# Side-chain replacements in an antibody Fv against a four helix bundle protein

The target was a four helix bundle protein from the Bacteroidota/Chlorobiota group.

Target sequence: MAKYERFEDLPVWQHAIRIGVRIYGLVDSEKLAKDYRAKDQLVGSAISISNNIAEGFEYNRNRQFIRYLEIAKGSAGELRSQHFLLLSAGKIDEEIYQENYLDLVDFSSELKGFVKYLSEFEDRKKKGD

Starting Fv, with heavy (HC) and light (LC) chains each numbered sequentially: VH: QVQLQESGPGLVKPSETLSLTCTVSGFSVKLREWHWVRQAPGKGLEWLGVIAENGQTNYNTPFTSRLTISVDTSKNQFSLKLSSVTAADTAVYYCARTRSSSFDHWGQGTLVTVSS VL: EIVLTQSPDFQSVTPKEKVTITCRASQSLFISLHWYQQKPDQSPKLLIKHSSELLSGIPSRFSGSGSGTDFTLTINSLEAEDAATYYCQQYNNYRATFGQGTKLEIK

Here is the predicted structure of the unmutated complex.
């Protein structure tokens, strides 16, 4: 029913960008600044979240969009796993870990709700409403 | 535990600048996004503006010429200045934080009266 | 600007009854509509986020539904302490708006 004008207007995309900006700040910390492998992995996962949302949206087909949202959710899971590894390796402190963990869990829940919304919209279309 | 508390003068004269500070405890003001919301007596909630994590500000249209929101990271505070006030600016002023587009923490609110 | 219009503005209600409050948005919010309760002389309290996600510690008699432009807050068996003003809210592109509020009073 609702027409999506631009992916920039999607709350899930806006949240993904905020996550990405926070990750770019994190990788400039003293503990990570010269850990180029960790930086590359963190930034790559963060970029993948927002990029998959944008790419999926631009195909202009809700079923394809749902597939790309699931990939974005997977990238958020990767980022959460990387944070636990970094905490365990002493590369980030507990406060940073807990805040980013909670934000990524919130994001994954938000994506799940959006996927459900799109799925229900498609189901109504199939039934000829 | 995150706590927000407004502070500032409760009485401001017409044409002067209303100035409030929100002190954030248990969380860094450098993270997330920080807002001012007001409520005139007997009226609804009115959003005034935000300062985002990246320092970008955005103000509600009626206030763009009069409102300034800023952050003091050394004191873990953010503030509001509203210039050229009138009696119409009498309200309870709240500071609040957004997380995932909802306001999850609010200050207790402070009444500011604009009167001669 | 995204305008949120609540209905009704005011409702006098009897305990144990089901109460329904609606919020209509001037453009699609997808699921990103949030509900608050404000009791007299108190700060607003977040009840429901993202249309239907009930916050921890909020009684299960509260529920939310809807998507797109039409959203509903339901109180399934009203209690006296639920007398308050209820607001819907959105935040998109660094700009927030609130509905005008719905005041519930106990009859």
């Amino acid at each position: 029913m609702a027409k999506y004008e631009r992916f920039e207007d999607l709350p899930v995309w806006q949240h993904a960008i905020r996550i990405g900006v926070r990750i770019y700040g994190l990788v400039d910390s003293e503990k990570l600044a010269k850990d180029y492998r960790a930086k590359d992995q963190l930034v790559g996962s963060a970029i993948s979240i927002s990029n998959n949302i944008a790419e999926g949206f631009e195909y202009n087909r809700n079923r394809q969009f749902i597939r790309y949202l699931e990939i974005a959710k997977g990238s958020a899971g990767e980022l959460r796993s990387q944070h636990f590894l970094l905490l365990s390796a002493g590369k980030i402190d507990e406060e940073i870990y807990q805040e980013n963990y909670l934000d990524l869990v919130d994001f994954s829940s938000e994506l799940k709700g959006f996927v459900k919304y799109l799925s229900e919209f498609e189901d109504r279309k199939k039934k000829g409403d | 535990q995150v706590q927000l508390q407004e502070s500032g003068p409760g009485l401001v004269k017409p044409s002067e600048t209303l100035s409030l500070t929100c002190t954030v405890s248990g969380f860094s003001v450098k993270l997330r996004e920080w807002h001012w919301v007001r409520q005139a007596p007997g009226k609804g909630l009115e959003w005034l503006g935000v300062i985002a994590e990246n320092g970008q500000t955005n103000y509600n249209t009626p206030f763009t010429s009069r409102l300034t929101i800023s952050v003091d990271t050394s004191k873990n505070q953010f503030s509001l200045k509203l210039s050229s006030v009138t009696a119409a600016d009498t309200a309870v002023y709240y500071c609040a934080r957004t997380r995932s587009s909802s306001f999850d923490h609010w200050g207790q609110g402070t009444l500011v009266t604009v009167s001669s | 600007e995204i305008v949120l219009t609540q209905s009704p503005d005011f409702q006098s209600v009897t305990p144990k009854e089901k109460v329904t409050i609606t919020c209509r948005a001037s453009q699609s919010l997808f699921i990103s509509l949030h509900w608050y309760q404000q009791k007299p002389d108190q700060s607003p309290k977040l009840l429901i986020k993202h249309s239907s996600e009930l916050l921890s510690g909020i009684p299960s008699r509260f529920s939310g539904s809807g998507s797109g432009t039409d959203f509903t807050l339901t109180i399934n068996s009203l209690e006296a302490e639920d007398a308050a003003t209820y607001y819907c809210q959105q935040y998109n592109n660094y700009r927030a708006t609130f509905g005008q509020g719905t005041k519930l009073e106990i009859k």

Nothing was measured experimentally: all structures and effects on binding were computed predictions.

## Trial 1: LC K49S/N93L

In the starting template, LC Lys49 formed a salt bridge with target Asp106, and LC Asn93 hydrogen-bonded to target Asp9 and Gln14. Replacing both was predicted to be strongly deleterious. No reliable binding pose emerged. Losing polar partners at two sites probably mattered, but the two effects could not be separated.

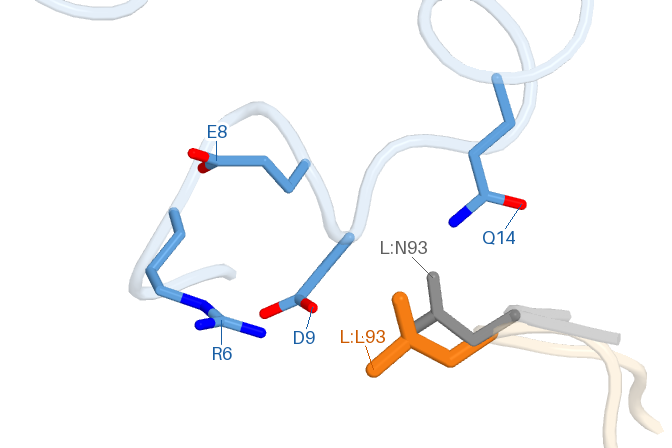
LC N93L beside target Asp9 and Gln14, with the old side chain gray, the new one orange and target residues blue. Dashes in these pictures mark polar contacts in a single prediction; the text counts only contacts that most of the models share.

## Trial 2: HC E53D/LC N93L

The same replacement of LC Asn93 accompanied a shortening of HC Glu53, which paired with target Arg22. The variant ranked far lower and could not be placed with confidence. Leucine cannot make side-chain hydrogen bonds, making N93L the common suspect, although it was not tested alone.

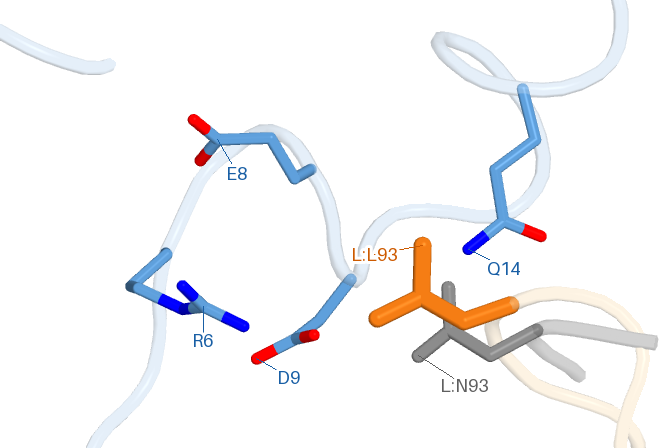
LC N93L with target Arg6, Glu8, Asp9 and Gln14.

## Trial 3: LC N92K

LC Asn92, in CDR-L3, hydrogen-bonded to target Gln14 and the backbone of target Asp9. Lysine was predicted to destabilize the complex severely. The pose became uncertain, plausibly because a long, charged side chain could not reproduce the short amide's bonding geometry.

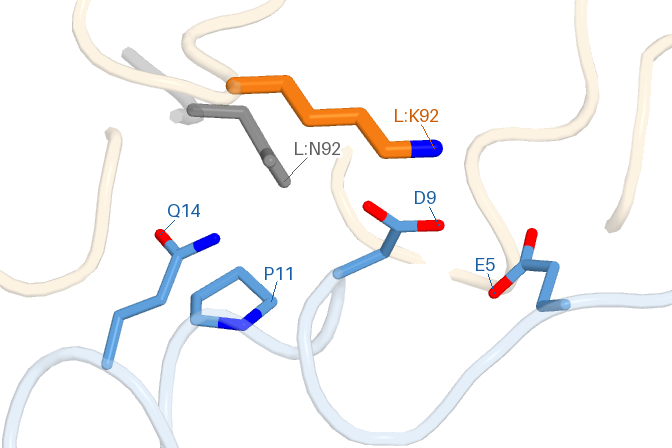
LC N92K near target Asp9, Pro11 and Gln14.

## Trial 4: HC R32M/LC E53N

HC Arg32, in CDR-H1, formed salt bridges with target Glu99 and Asp103 but lay near the like-charged target Arg22. LC Glu53 only grazed target Ser109. The modelled interface improved greatly, and this variant became the template.

HC Met32 packed against target Arg22, while LC Asn53 remained peripheral. In CDR-H3, HC Arg97 and Arg99 both gained salt bridges to target Glu99; HC Arg99 also left target Asp106 and made a backbone hydrogen bond with target Arg22. Relief of charge repulsion may have allowed this rearrangement, though neither replacement was isolated.

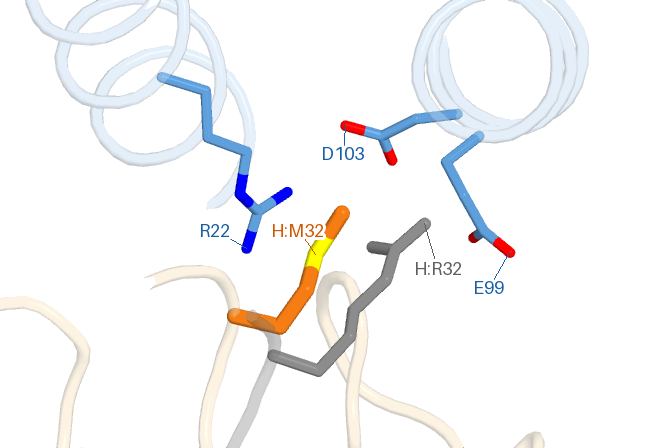
HC R32M among target Arg22, Glu99 and Asp103.

## Trial 5: LC S28H

LC Ser28, in CDR-L1, made a backbone hydrogen bond with target Tyr4. Histidine ranked lower. It packed against and hydrogen-bonded to target Tyr117 instead, while LC Phe30 lost target Met1. The new contacts apparently did not repay the loosened hold on the target's N-terminal loop.

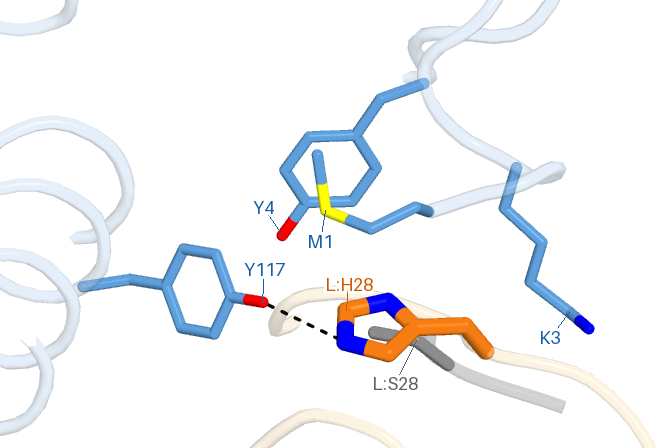
LC S28H with target Met1, Tyr4 and Tyr117.

## Trial 6: LC F30L

LC Phe30 lay against a largely hydrophobic patch of target Met1, Tyr4, Leu10, Pro11, Phe114 and Tyr117. Leucine was predicted to be beneficial and entered the template.

It kept all those contacts except Leu10 and Pro11. Neighboring LC Ile31 gained packing against target Tyr117, although LC Asn93 lost its backbone hydrogen bond with target Gln14. A smaller hydrophobic residue may have let the loop settle more comfortably.

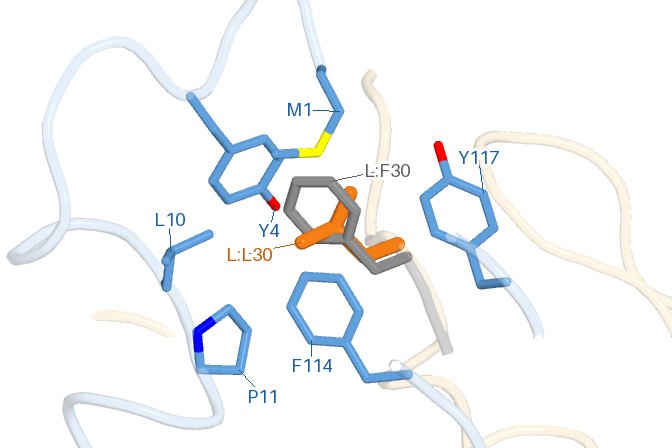
LC F30L against target Met1, Tyr4, Leu10, Pro11, Phe114 and Tyr117.

## Trial 7: HC R99D

HC Arg99 paired with target Glu99, packed against target Leu102 and Asp103, and made a backbone hydrogen bond with target Arg22. With the charge reversed, the modelled interface deteriorated sharply.

The aspartate sat close to target Asp103, and the acidic surface probably repelled it. HC Phe27 also lost target Glu99, and HC Glu53 lost its salt bridge to target Arg22.

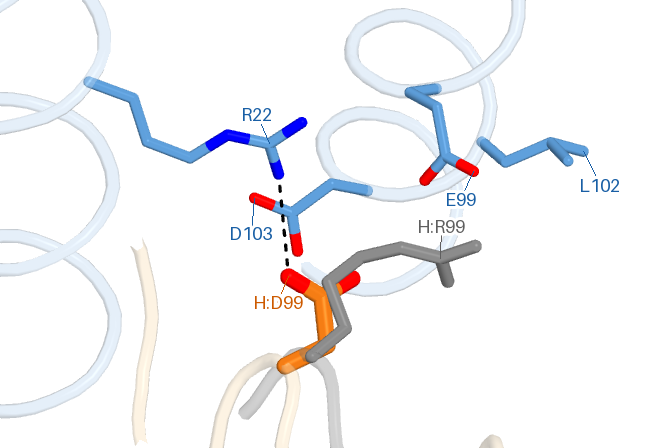
HC R99D near target Arg22, Glu99, Leu102 and Asp103.

## Trial 8: HC F27Y/LC S28T

HC Phe27 rested on target Glu99, and LC Ser28 had its backbone bond with target Tyr4. Together, these conservative replacements were predicted to be deleterious. Both interactions survived, and LC Thr28 added packing against target Lys3 and Tyr4, so the contacts did not explain the decline.

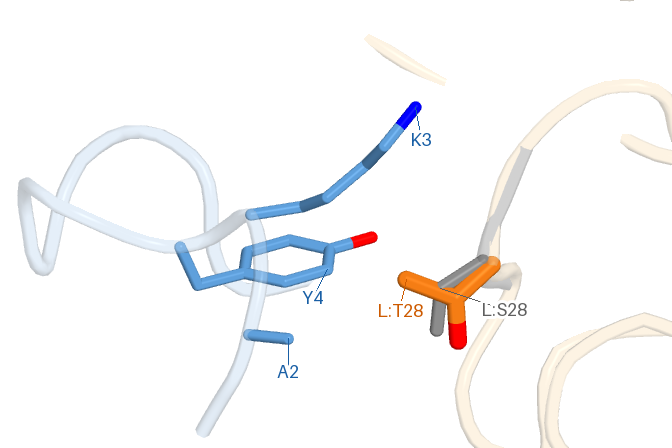
LC S28T beside target Ala2, Lys3 and Tyr4.

## Trial 9: HC R99D/LC L30W

HC Arg99 engaged the acidic surface around target Glu99, while LC Leu30 touched target Met1, Tyr4, Phe114 and Tyr117. The double replacement ranked far lower, leaving no trustworthy pose. The charge reversal had been very costly alone, so any penalty from the bulky tryptophan remained unknown.

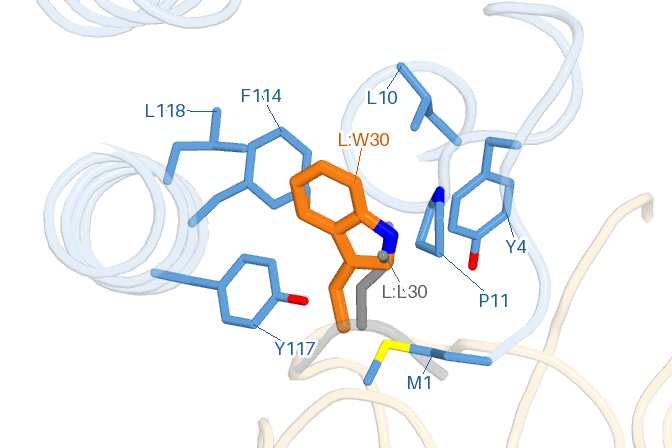
LC L30W among target Met1, Tyr4, Phe114 and Tyr117.

## Trial 10: LC L30I/Y94F

LC Leu30 occupied the hydrophobic patch, whereas LC Tyr94 merely brushed target Arg18. Replacing the pair was predicted to destabilize the complex.

LC Ile30 did not reach target Met1, and LC Ile31 lost target Phe114 and Tyr117; LC Phe94 stayed marginal. Isoleucine's branching near the backbone may have disturbed CDR-L1, but this trial alone could not assign the cause.

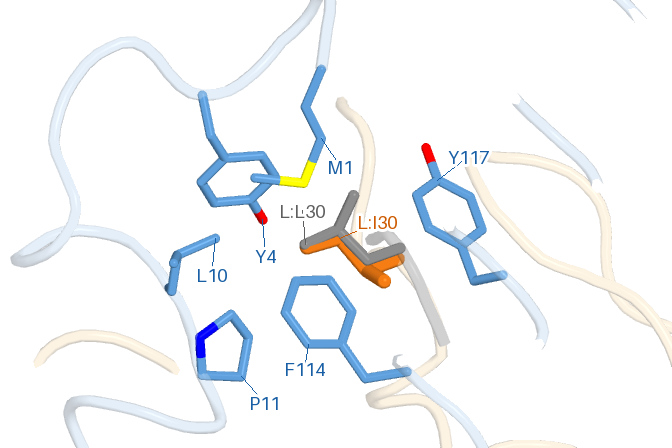
LC L30I with target Met1, Tyr4, Phe114 and Tyr117.

## Trial 11: LC S32P

LC Ser32 sat against target Pro11. Proline here was predicted to be highly deleterious. Without a dependable pose, contacts could not be read, but proline's restricted backbone and missing amide hydrogen could have distorted CDR-L1.

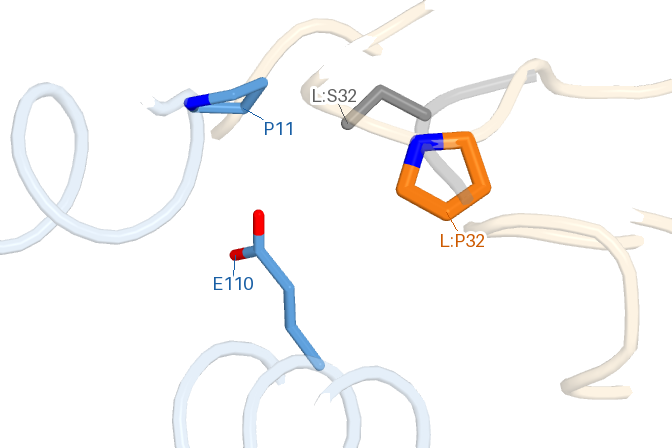
LC S32P laid onto the template's pose, near target Pro11 and Glu110.

## Trial 12: LC K49Q

The framework residue LC Lys49 both packed against and formed a salt bridge with target Asp106. The modelled interface deteriorated with glutamine.

The new residue scarcely reached target Asp106, and LC His50 lost its hydrogen bond to that acid. HC Arg99 picked up a salt bridge there but gave up its backbone bond with target Arg22. The lysine's charge therefore seemed to organize several contacts.

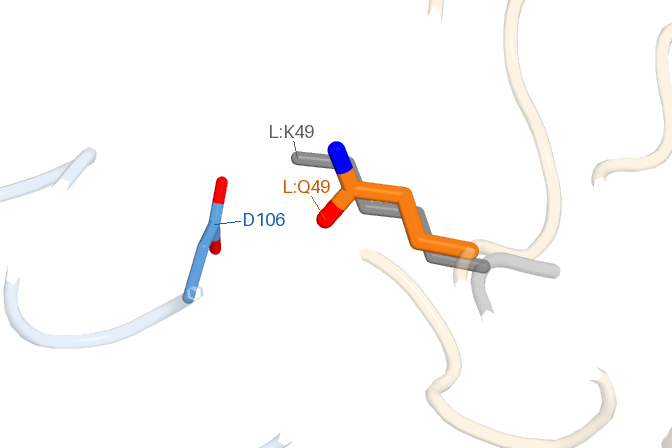
LC K49Q beside target Asp106.

## Trial 13: HC F27R/E53L

HC Phe27 touched target Glu99, and HC Glu53, in CDR-H2, paired with target Arg22. The two replacements were predicted to stabilize the complex, and both joined the template.

HC Arg27 formed a salt bridge with target Glu99, and HC Leu53 packed against target Arg18 and Val21. HC Leu31 gained packing and a backbone hydrogen bond with target Arg22, while HC Met32 reached target Glu99. The gain could have come from the new charge pair, the added nonpolar contact, or both.

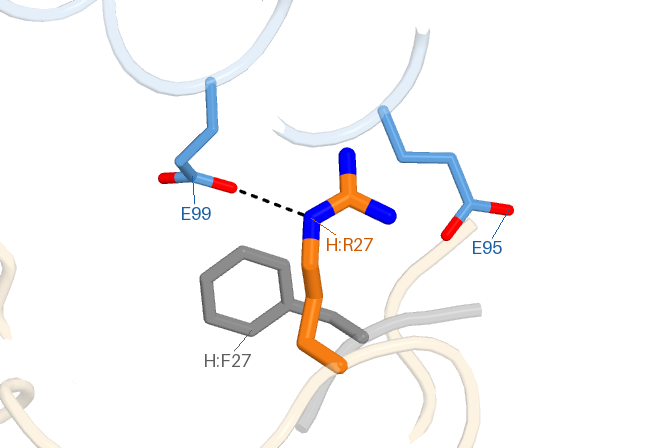
HC F27R near target Glu95 and Glu99.

## Trial 14: LC L29H

LC Leu29 had only a glancing contact with target Tyr4. The histidine variant ranked lower.

LC His29 reached target Tyr117, and some contacts appeared elsewhere. However, LC Ser28, Leu30 and Ile31 lost interactions with target Tyr4, Met1 and Glu110, respectively. The leucine probably supported the loop's shape.

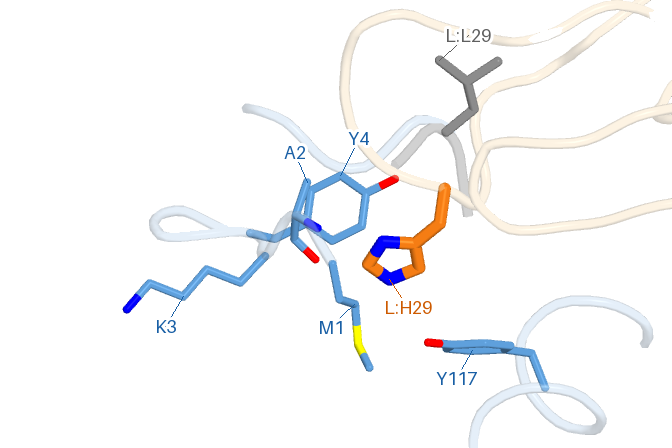
LC L29H with target Met1, Tyr4 and Tyr117.

## Trial 15: LC Y94F

LC Tyr94, at the fringe of target Arg18, was now replaced alone. The change was predicted to be neutral and was not retained. Phenylalanine made equally little contact, suggesting that the hydroxyl was dispensable. This also pointed toward LC L30I as the liability in trial 10, albeit on a different template.

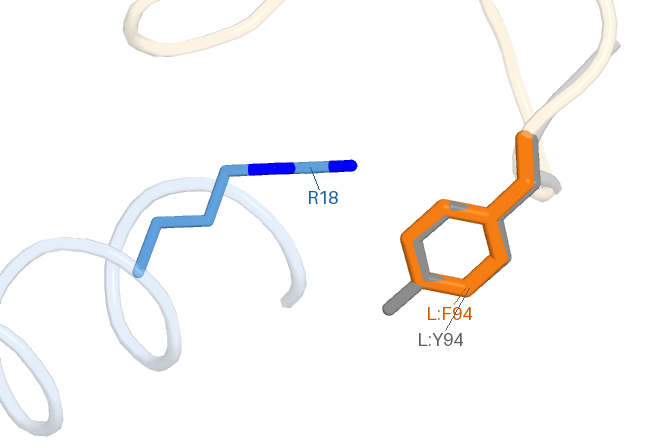
LC Y94F beside target Arg18.

## Trial 16: HC R27Y

HC Arg27 held a salt bridge with target Glu99. Tyrosine ranked about level with the template, which stayed unchanged.

The ring packed against target Glu99, and HC Asp104 no longer lay close to that acid, perhaps offsetting the lost bridge. A positive charge here appeared unnecessary, which hinted that HC E53L had contributed in trial 13.

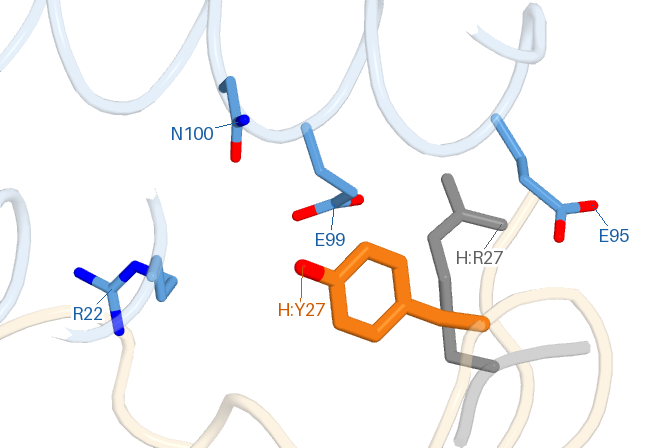
HC R27Y near target Arg22, Glu95, Glu99 and Asn100.

## The resulting design

The best design was the template from trial 13, carrying HC F27R/R32M/E53L and LC F30L/E53N. It ranked far higher than the start, and its interface was predicted with confidence.

Final sequence: VH: QVQLQESGPGLVKPSETLSLTCTVSGRSVKLMEWHWVRQAPGKGLEWLGVIALNGQTNYNTPFTSRLTISVDTSKNQFSLKLSSVTAADTAVYYCARTRSSSFDHWGQGTLVTVSS VL: EIVLTQSPDFQSVTPKEKVTITCRASQSLLISLHWYQQKPDQSPKLLIKHSSNLLSGIPSRFSGSGSGTDFTLTINSLEAEDAATYYCQQYNNYRATFGQGTKLEIK

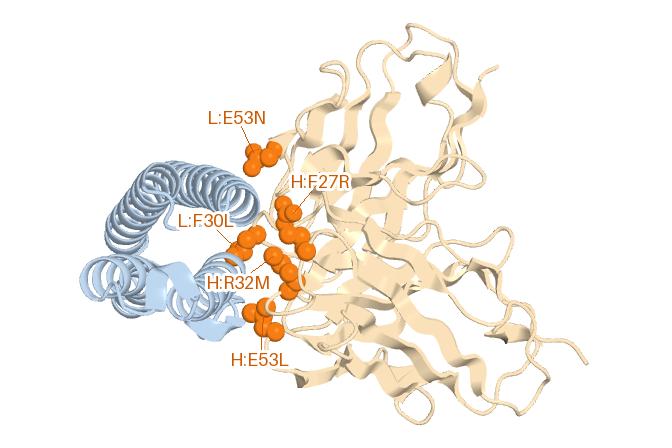
The whole final complex, with the target pale blue, the Fv pale orange and side chains that differ from the start as orange spheres.

## What this target wants from a binder

The predictions favored positive charges facing the target's acidic helix: HC Arg97 and Arg99 at target Glu99, HC Arg99 also at target Asp103, and LC Lys49 at target Asp106. HC position 27 accepted arginine or tyrosine. Around target Arg18, Val21 and Arg22, the favored designs kept HC Glu33 paired with Arg18 and carried nonpolar HC Met32 and Leu53, each introduced alongside another replacement.

On the light chain, the predictions preferred leucine at position 30, working with LC Ile31 to cover target Tyr4, Phe114 and Tyr117. They also favored keeping LC Ser28, Leu29 and Ser32, and the short amides of LC Asn92 and Asn93 toward target Gln14.

The modelled liabilities were an acid at HC position 99, a lost charge at LC 49, histidine at LC 28 or 29, proline at LC 32 and lysine at LC 92. Isoleucine at LC 30 and leucine at LC 93 also looked best avoided, on less direct evidence.